Biochemist: A histidine sits in the middle of this site, touched by two helices of a 66-residue minibinder. The target is a DUF86 domain-containing protein from Gammaproteobacteria.

Target sequence: MRDLNWENALYDHQHSMIKRLDSFRKQTKNGEYSRDEIMVIEHSFQLLVASMLDLAKYVLKHHYQTEVQARKDVLEALISHKDVTFEQAEQIKYLIQLRDSILHDYLEENFDNLAEAMTLKRYSLVEVLTKEWVSRLTNLEK

Starting binder: MSVVDRMIIDLIEEELKSVEENEEIDEEDLEDIEIFLKRYKKYFPNNKAIKKAVNEVLKAVKEKKQ

A model of the two together, with the target as the first chain:
């Protein structure tokens, strides 16, 4: 059973995180960030990726009738249902791996990878996927 | 308070709201919140507002796990 309040709150949450990441990206000089800015970027990025995984679990449950217990199994289940292309799957894998490194306190190593992700707007994939997933949930014409 | 400090406080307060209000929050989410919030205490040891906000979330996480 869909919960539209939850879906709207998740969308607003994602929009807030993307807007914050975009703001830092546009304001930076040469892709450089202060340590304080890096903390906000890391926090916002990991929340954004977590929300992507939460929505993917929701889509798997409500659109594909597939219960996934662990976040680590989400991507494989999406691939199994052919929900995402190969290219999208590789991009999702990259986002998940970067989030995992952020959570495991690989700060010095993550600085270059996170800065690259900011410069290339790799986090904007979450917005694309969300629109596609909401469309699948809303497409009750089936 | 700096713009960045305000953003940090806002993010931490958003986490607190999530822990207190989201009945669907699971153990994995709580552990991720705990891990990341403890980092703020490590990197901002002299910022009382940040430490206070972090401690409120960690308390709420502990109560939710019970």
């Amino acid at each position: 059973m869909r919960d539209l309040n939850w879906e709207n709150a998740l969308y607003d949450h994602q929009h807030s995180m993307i807007k914050r990441l975009d703001s830092f990206r546009k304001q930076t000089k040469n892709g450089e960030y202060s340590r304080d800015e890096i903390m906000v970027i890391e926090h916002s990025f990991q929340l954004l990726v977590a929300s992507m995984l939460d929505l993917a679990k929701y889509v798997l449950k409500h659109h594909y009738q597939t219960e996934v217990q662990a976040r680590k199994d989400v991507l494989e289940a999406l691939i199994s249902h052919k929900d995402v292309t190969f290219e999208q799957a590789e991009q999702i894998k990259y986002l998940i791996q970067l989030r995992d490194s952020i959570l495991h306190d690989y700060l010095e190593e993550n600085f270059d990878n996170l800065a690259e992700a900011m410069t290339l707007k790799r986090y904007s994939l979450v917005e694309v996927l969300t629109k596609e997933w909401v469309s699948r949930l809303t497409n009750l014409e089936k | 308070m700096s713009v960045v400090d305000r953003m940090i406080i806002d993010l931490i307060e958003e986490e607190l709201k999530s822990v207190e209000e989201n009945e669907e929050i699971d153990e994995e989410d709580l552990e991720d919140i705990e891990i990341f919030l403890k980092r703020y205490k490590k990197y901002f040891p002299n910022n009382k507002a940040i430490k206070k906000a972090v401690n409120e979330v960690l308390k709420a996480v502990k109560e939710k796990k019970q």

How do they meet?

Structural biologist: That histidine is the target's H43. The binder's first helix lies along target M17, R20 and V40, and its second reaches M39, R71 and L103. The structures, and which way binding shifts with each mutation, are computed predictions that no measurement has checked.

Biochemist: Each round mutates the best design so far, the incumbent. What does L11F do?

Structural biologist: Binder L11, in the first helix, nestles among target M17, R20, V40 and H43. With phenylalanine, predicted affinity falls sharply. The ring reaches target S44 and L47 but leaves V40, suggesting that it is too bulky to sit as leucine does.

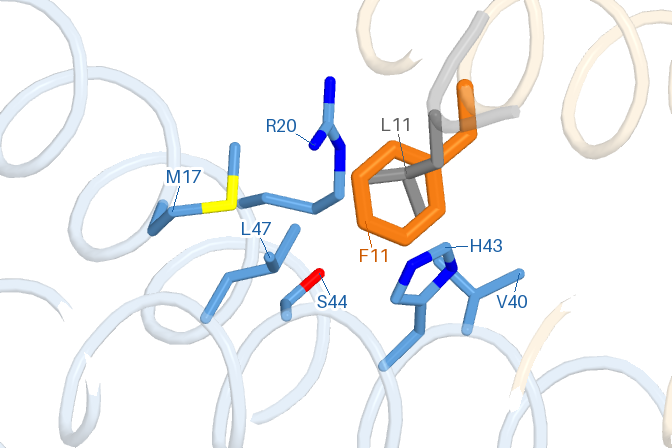
L11F, with the old side chain gray, the new one orange, and target residues including M17, R20, V40 and H43 blue. Each close-up shows one of several predicted models, with close polar atoms joined by dashes; the text follows the consensus of the predictions, so the two can differ.

Biochemist: And lysine there, L11K?

Structural biologist: It replaces the same largely nonpolar contacts, and the design ranks far lower. The lysine cannot be placed reliably. Burying a charge beside target R20 is probably costly.

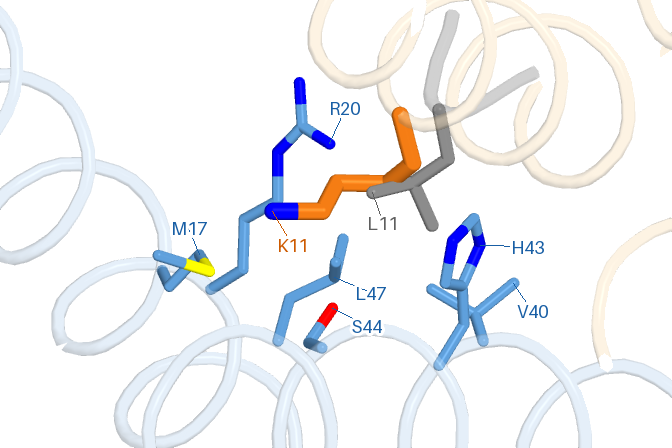
L11K among target M17, R20, V40 and H43.

Biochemist: What about K42N, in the second helix?

Structural biologist: Binder K42 has no consistent partner on the target. Predicted binding is reduced. Asparagine finds no partner either, and although binder F36 loses touch with target M39, the contacts offer no clear explanation.

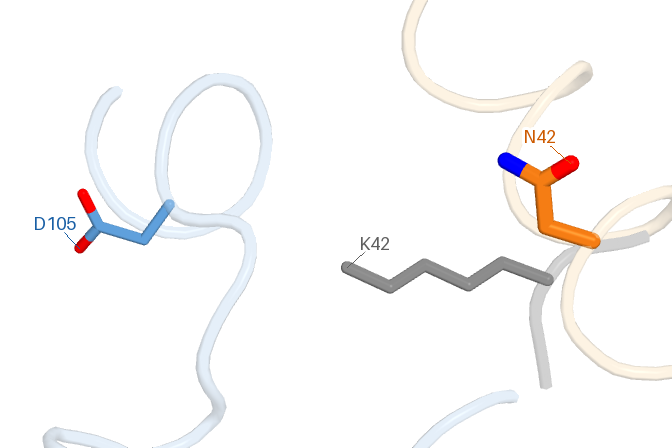
K42N, shown with target D105.

Biochemist: R39K keeps the positive charge. How does it fare?

Structural biologist: Binder R39, in the second helix, forms a salt bridge with target E42 and hydrogen bonds to the backbone of I102 and L103. Predicted binding is greatly improved, making this the incumbent. Lysine keeps the E42 and I102 links, while binder I35 now meets target L103 and binder F36 meets target Q46. The shorter side chain may let the helix settle more snugly.

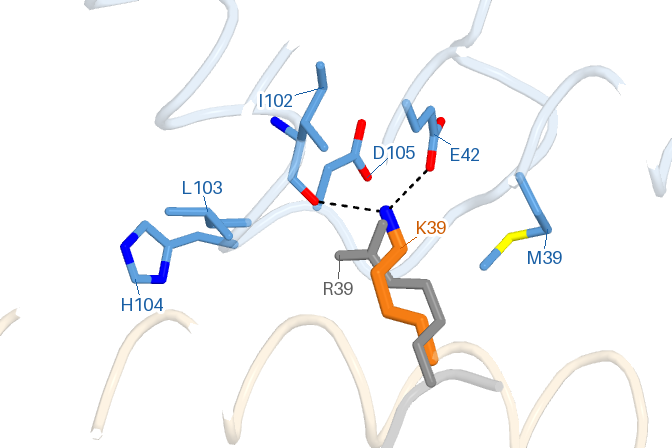
R39K beside target E42, I102 and L103.

Biochemist: With K39 carried forward, what happens with L11Q?

Structural biologist: The leucine still lies against target M17, R20, V40 and H43. Glutamine ranks lower. It hydrogen bonds to target R20 and S44 but gives up M17 and V40, so the polar bonds apparently fail to repay the lost hydrophobic contact.

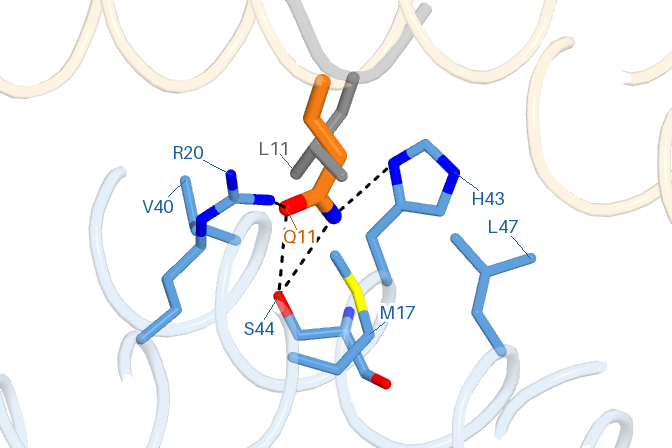
L11Q with target M17, R20, V40 and S44.

Biochemist: What if D32N removes a negative charge?

Structural biologist: Binder D32, in the second helix, pairs with target R71 and R99 and touches L103. Predicted affinity falls. Asparagine retains only the L103 contact, and losing the salt bridges with nothing in return is the likely cost.

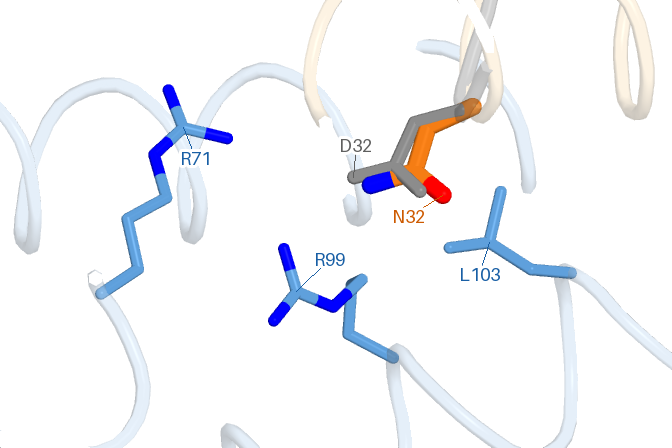
D32N near target R71, R99 and L103.

Biochemist: How about exchanging rings with Y40H?

Structural biologist: Binder Y40, also in the second helix, rests against target M39 and H43 and hydrogen bonds to the latter. Predicted binding is greatly reduced. Histidine keeps those interactions, but packing is lost elsewhere, including between binder F36 and target M39. Perhaps the smaller ring supports its neighbours less well.

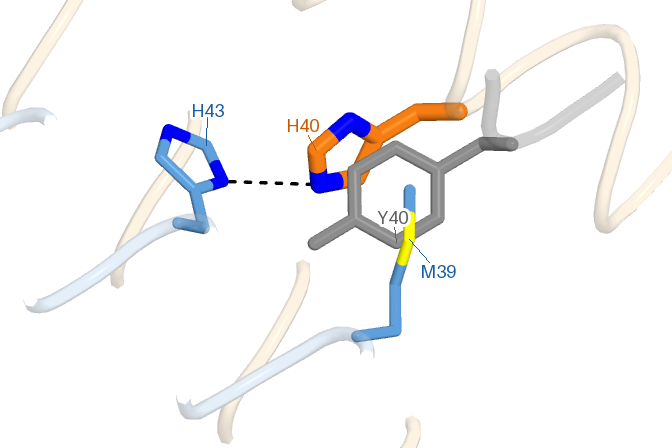
Y40H against target M39 and H43.

Biochemist: What does a hydrophobic residue do in K39I?

Structural biologist: The lysine holds target E42 and the backbone of I102. This design ranks far below the incumbent. Isoleucine touches target M39 and Y106 but makes neither polar link. Arginine and lysine both make them, so a positive hydrogen bond donor seems to suit this spot.

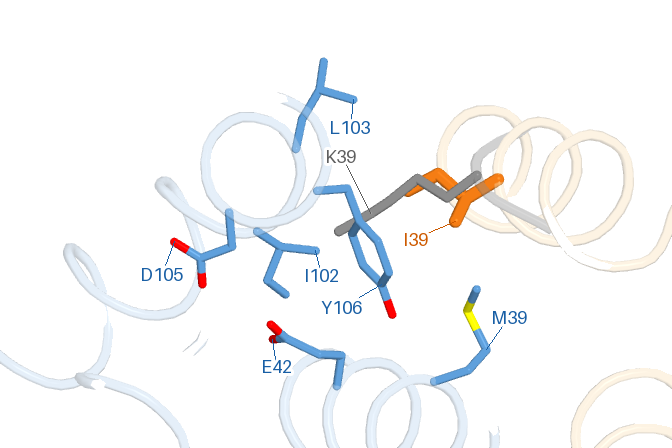
K39I with target M39, E42, I102 and Y106.

Biochemist: And M7Y, in the first helix?

Structural biologist: In the incumbent, binder M7 leans on target F24. Predicted affinity falls with tyrosine. The ring keeps F24 and adds target R20 and V40, so the contacts alone do not account for the decline.

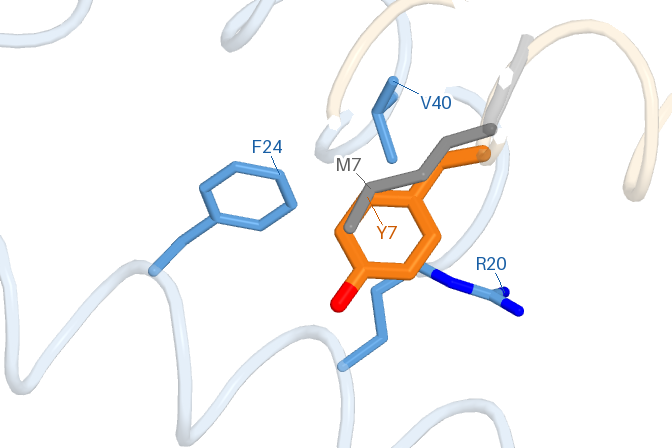
M7Y beside target R20, F24 and V40.

Biochemist: What about a smaller side chain, L11A?

Structural biologist: This trims the leucine spanning target M17, R20, V40 and H43, and predicted binding is strongly reduced. Alanine reaches only H43, probably leaving a hollow. Taken with the other substitutions, that suggests both size and nonpolar character matter here.

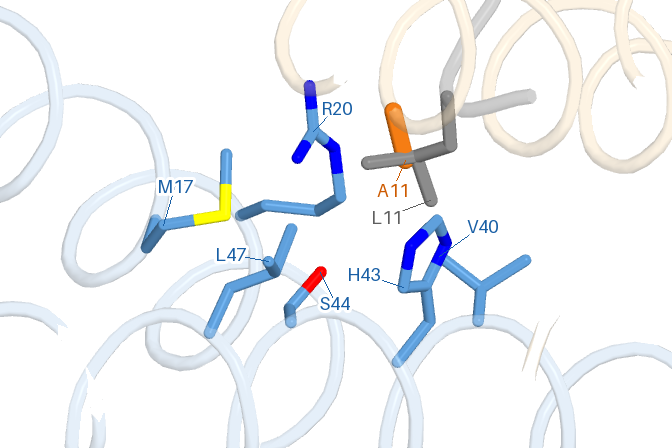
L11A amid target M17, R20, V40 and H43.

Biochemist: How does D32M compare?

Structural biologist: Again the aspartate starts out bridging target R71 and R99 and touching L103. Predicted binding is essentially unchanged, so D32 stays. Methionine lies against target Q46, R99 and L103, while binder D26 and E28 form salt bridges with target R71. These gains may supply the compensation that asparagine lacks.

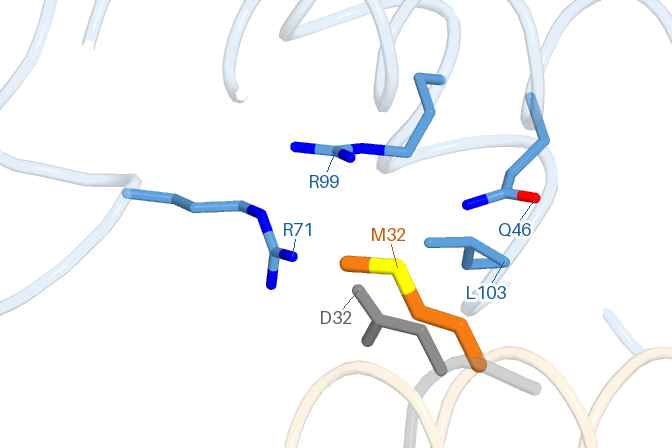
D32M with target Q46, R71, R99 and L103.

Biochemist: What comes of S18F?

Structural biologist: Binder S18, in the first helix, makes no lasting contact with the target. Predicted affinity rises, and F18 joins K39 in the incumbent. The ring covers target L10 and H13, plausibly extending the hydrophobic interface. Binder E14 also gains links to target S16 and R20, and binder N22 to target W6, although K39 loses its salt bridge with target E42.

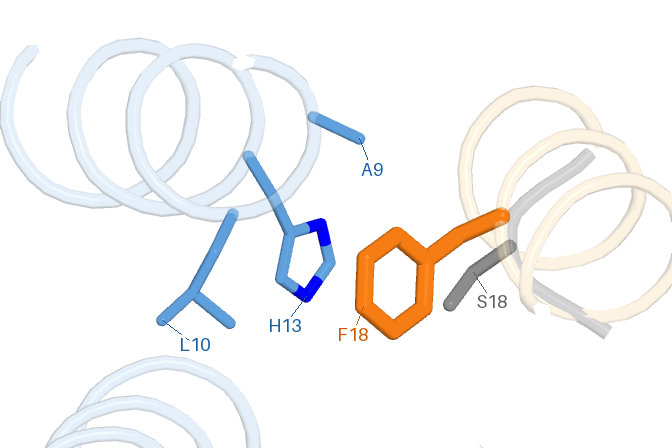
S18F near target A9, L10 and H13, with the old binder overlaid on the new pose.

Biochemist: From that design, what does N22L do?

Structural biologist: Binder N22, in the loop between the two helices, hydrogen bonds to target W6. The mutant ranks about level and is not kept. Leucine rests against W6 instead, apparently an even trade of polar for nonpolar contact.

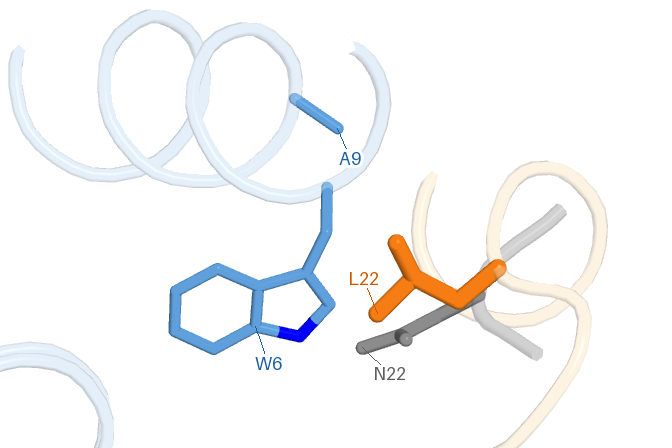
N22L beside target W6 and A9.

Biochemist: And a larger ring, Y40W?

Structural biologist: The tyrosine contacts target M39 and H43, with a hydrogen bond to H43. Predicted affinity falls steeply. Tryptophan preserves all this and adds target V40, but binder F36 loses target M39, as it does with Y40H. That loss also occurs harmlessly with D32M, so it is an incomplete explanation. Tyrosine's shape may simply fit best.

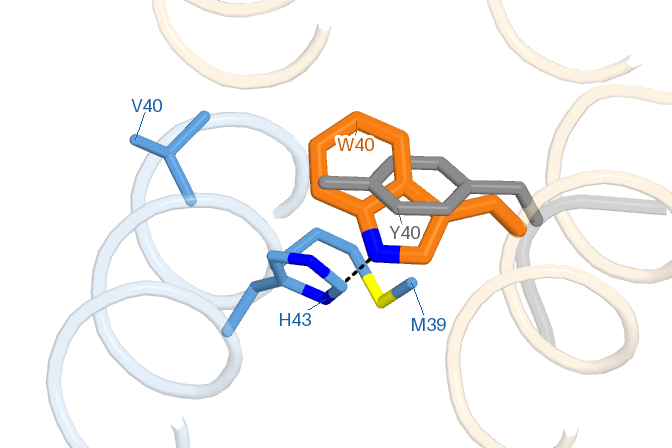
Y40W against target M39, V40 and H43.

Biochemist: What does adding a hydroxyl, F18Y, change?

Structural biologist: Binder F18 covers target L10 and H13. Predicted binding is about unchanged, and phenylalanine stays. Tyrosine keeps only H13, hinting that an aromatic ring against that histidine provides much of the benefit.

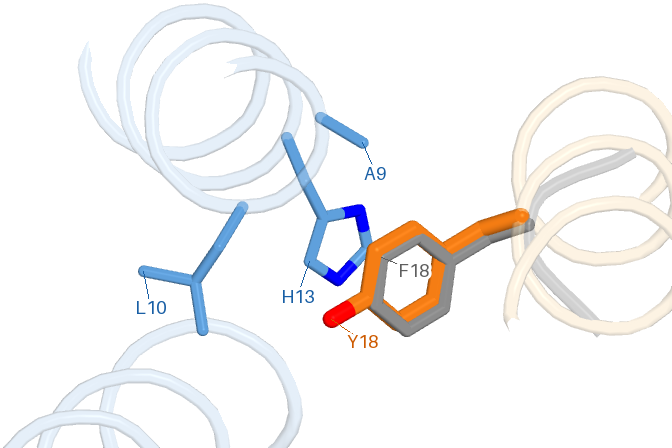
F18Y near target A9, L10 and H13.

Biochemist: How about V4L, near the binder's amino terminus?

Structural biologist: The valine touches target D36. Leucine ranks much the same and is not carried forward. It also reaches target F24 and E37, but extra contact at this edge seems to be worth little.

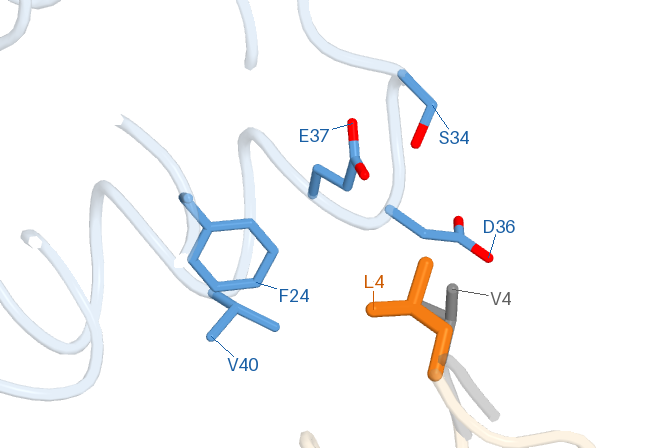
V4L with target F24, D36 and E37.

Biochemist: And Y43L?

Structural biologist: Binder Y43, at the end of the second helix, lies against target R35 and M39. Predicted affinity holds roughly steady, so the incumbent stands. Leucine keeps M39 and lets go of R35, suggesting that the ring is dispensable.

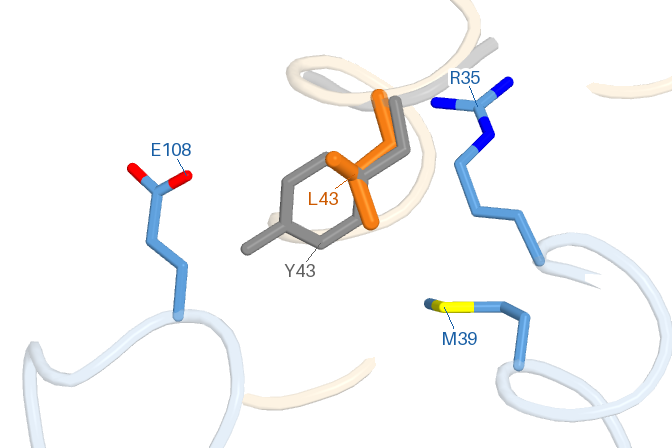
Y43L beside target R35, M39 and E108.

Biochemist: What happens with F36H?

Structural biologist: Binder F36, midway along the second helix, is surrounded by target M39, E42, H43, Q46, I102 and L103. The mutant ranks far lower. Histidine hydrogen bonds to the backbone of H43 but stays in contact only with E42 and H43. A smaller, polar ring probably fills this largely hydrophobic pocket poorly.

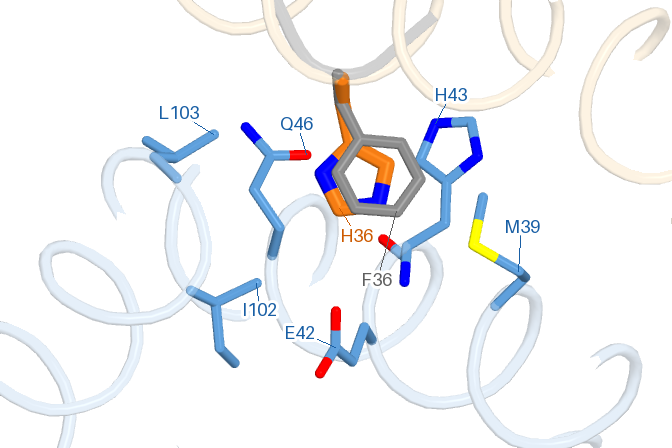
F36H among target M39, E42, H43, Q46, I102 and L103.

Biochemist: What about reversing a charge with E28K?

Structural biologist: Binder E28, early in the second helix, lies against target R71 and hydrogen bonds to its backbone. Predicted binding is reduced. Lysine keeps no regular hold on the target, perhaps because the arginine repels it. Farther away, binder E14, F18 and N22 also lose contacts.

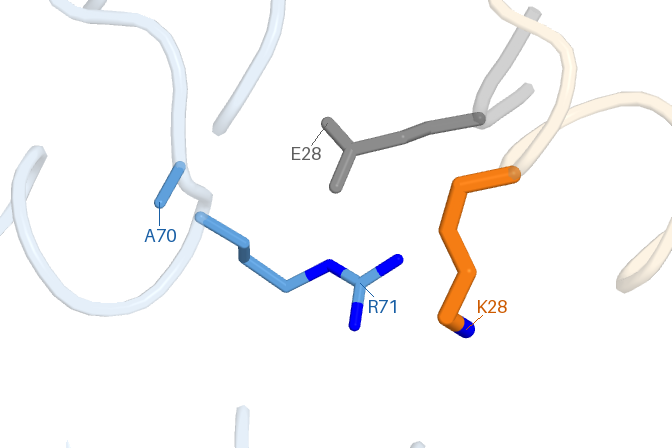
E28K near target A70 and R71.

Biochemist: Which design is best overall?

Structural biologist: The one carrying R39K and S18F. It ranks far higher than the start, and its interface is predicted with confidence.

Its sequence: MSVVDRMIIDLIEEELKFVEENEEIDEEDLEDIEIFLKKYKKYFPNNKAIKKAVNEVLKAVKEKKQ

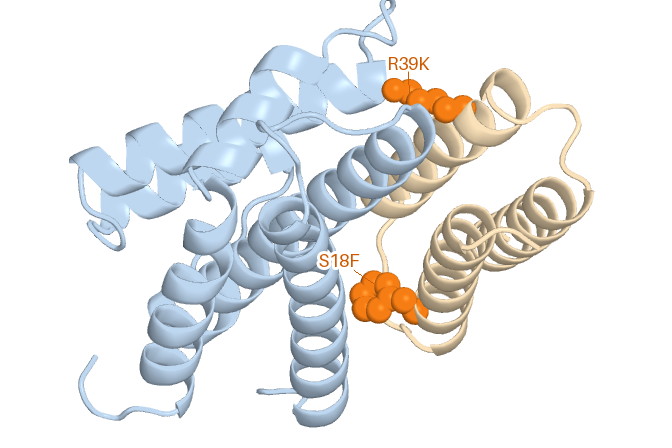
The final complex, with the target pale blue, the binder pale orange, and the side chains from R39K and S18F as orange spheres.

Biochemist: So what does this target want from a binder?

Structural biologist: The predictions favor a closely fitted core around target H43: a medium-sized aliphatic residue at binder L11, a nonpolar ring at F36, and tyrosine at position 40. Around that core, they favor an aromatic residue at binder position 18 against target H13, and lysine over arginine or isoleucine at position 39, by the backbone of target I102. Acidic binder residues E28 and D32 suit the patch formed by target R71 and R99, though methionine can stand in at 32. Binder positions 4, 22 and 43 accept leucine without gain.

They disfavor shrinking, enlarging or adding polarity to the core, placing tyrosine at binder position 7 or asparagine at 42, putting a positive charge beside target R71, and giving up the D32 salt bridges without replacement contacts.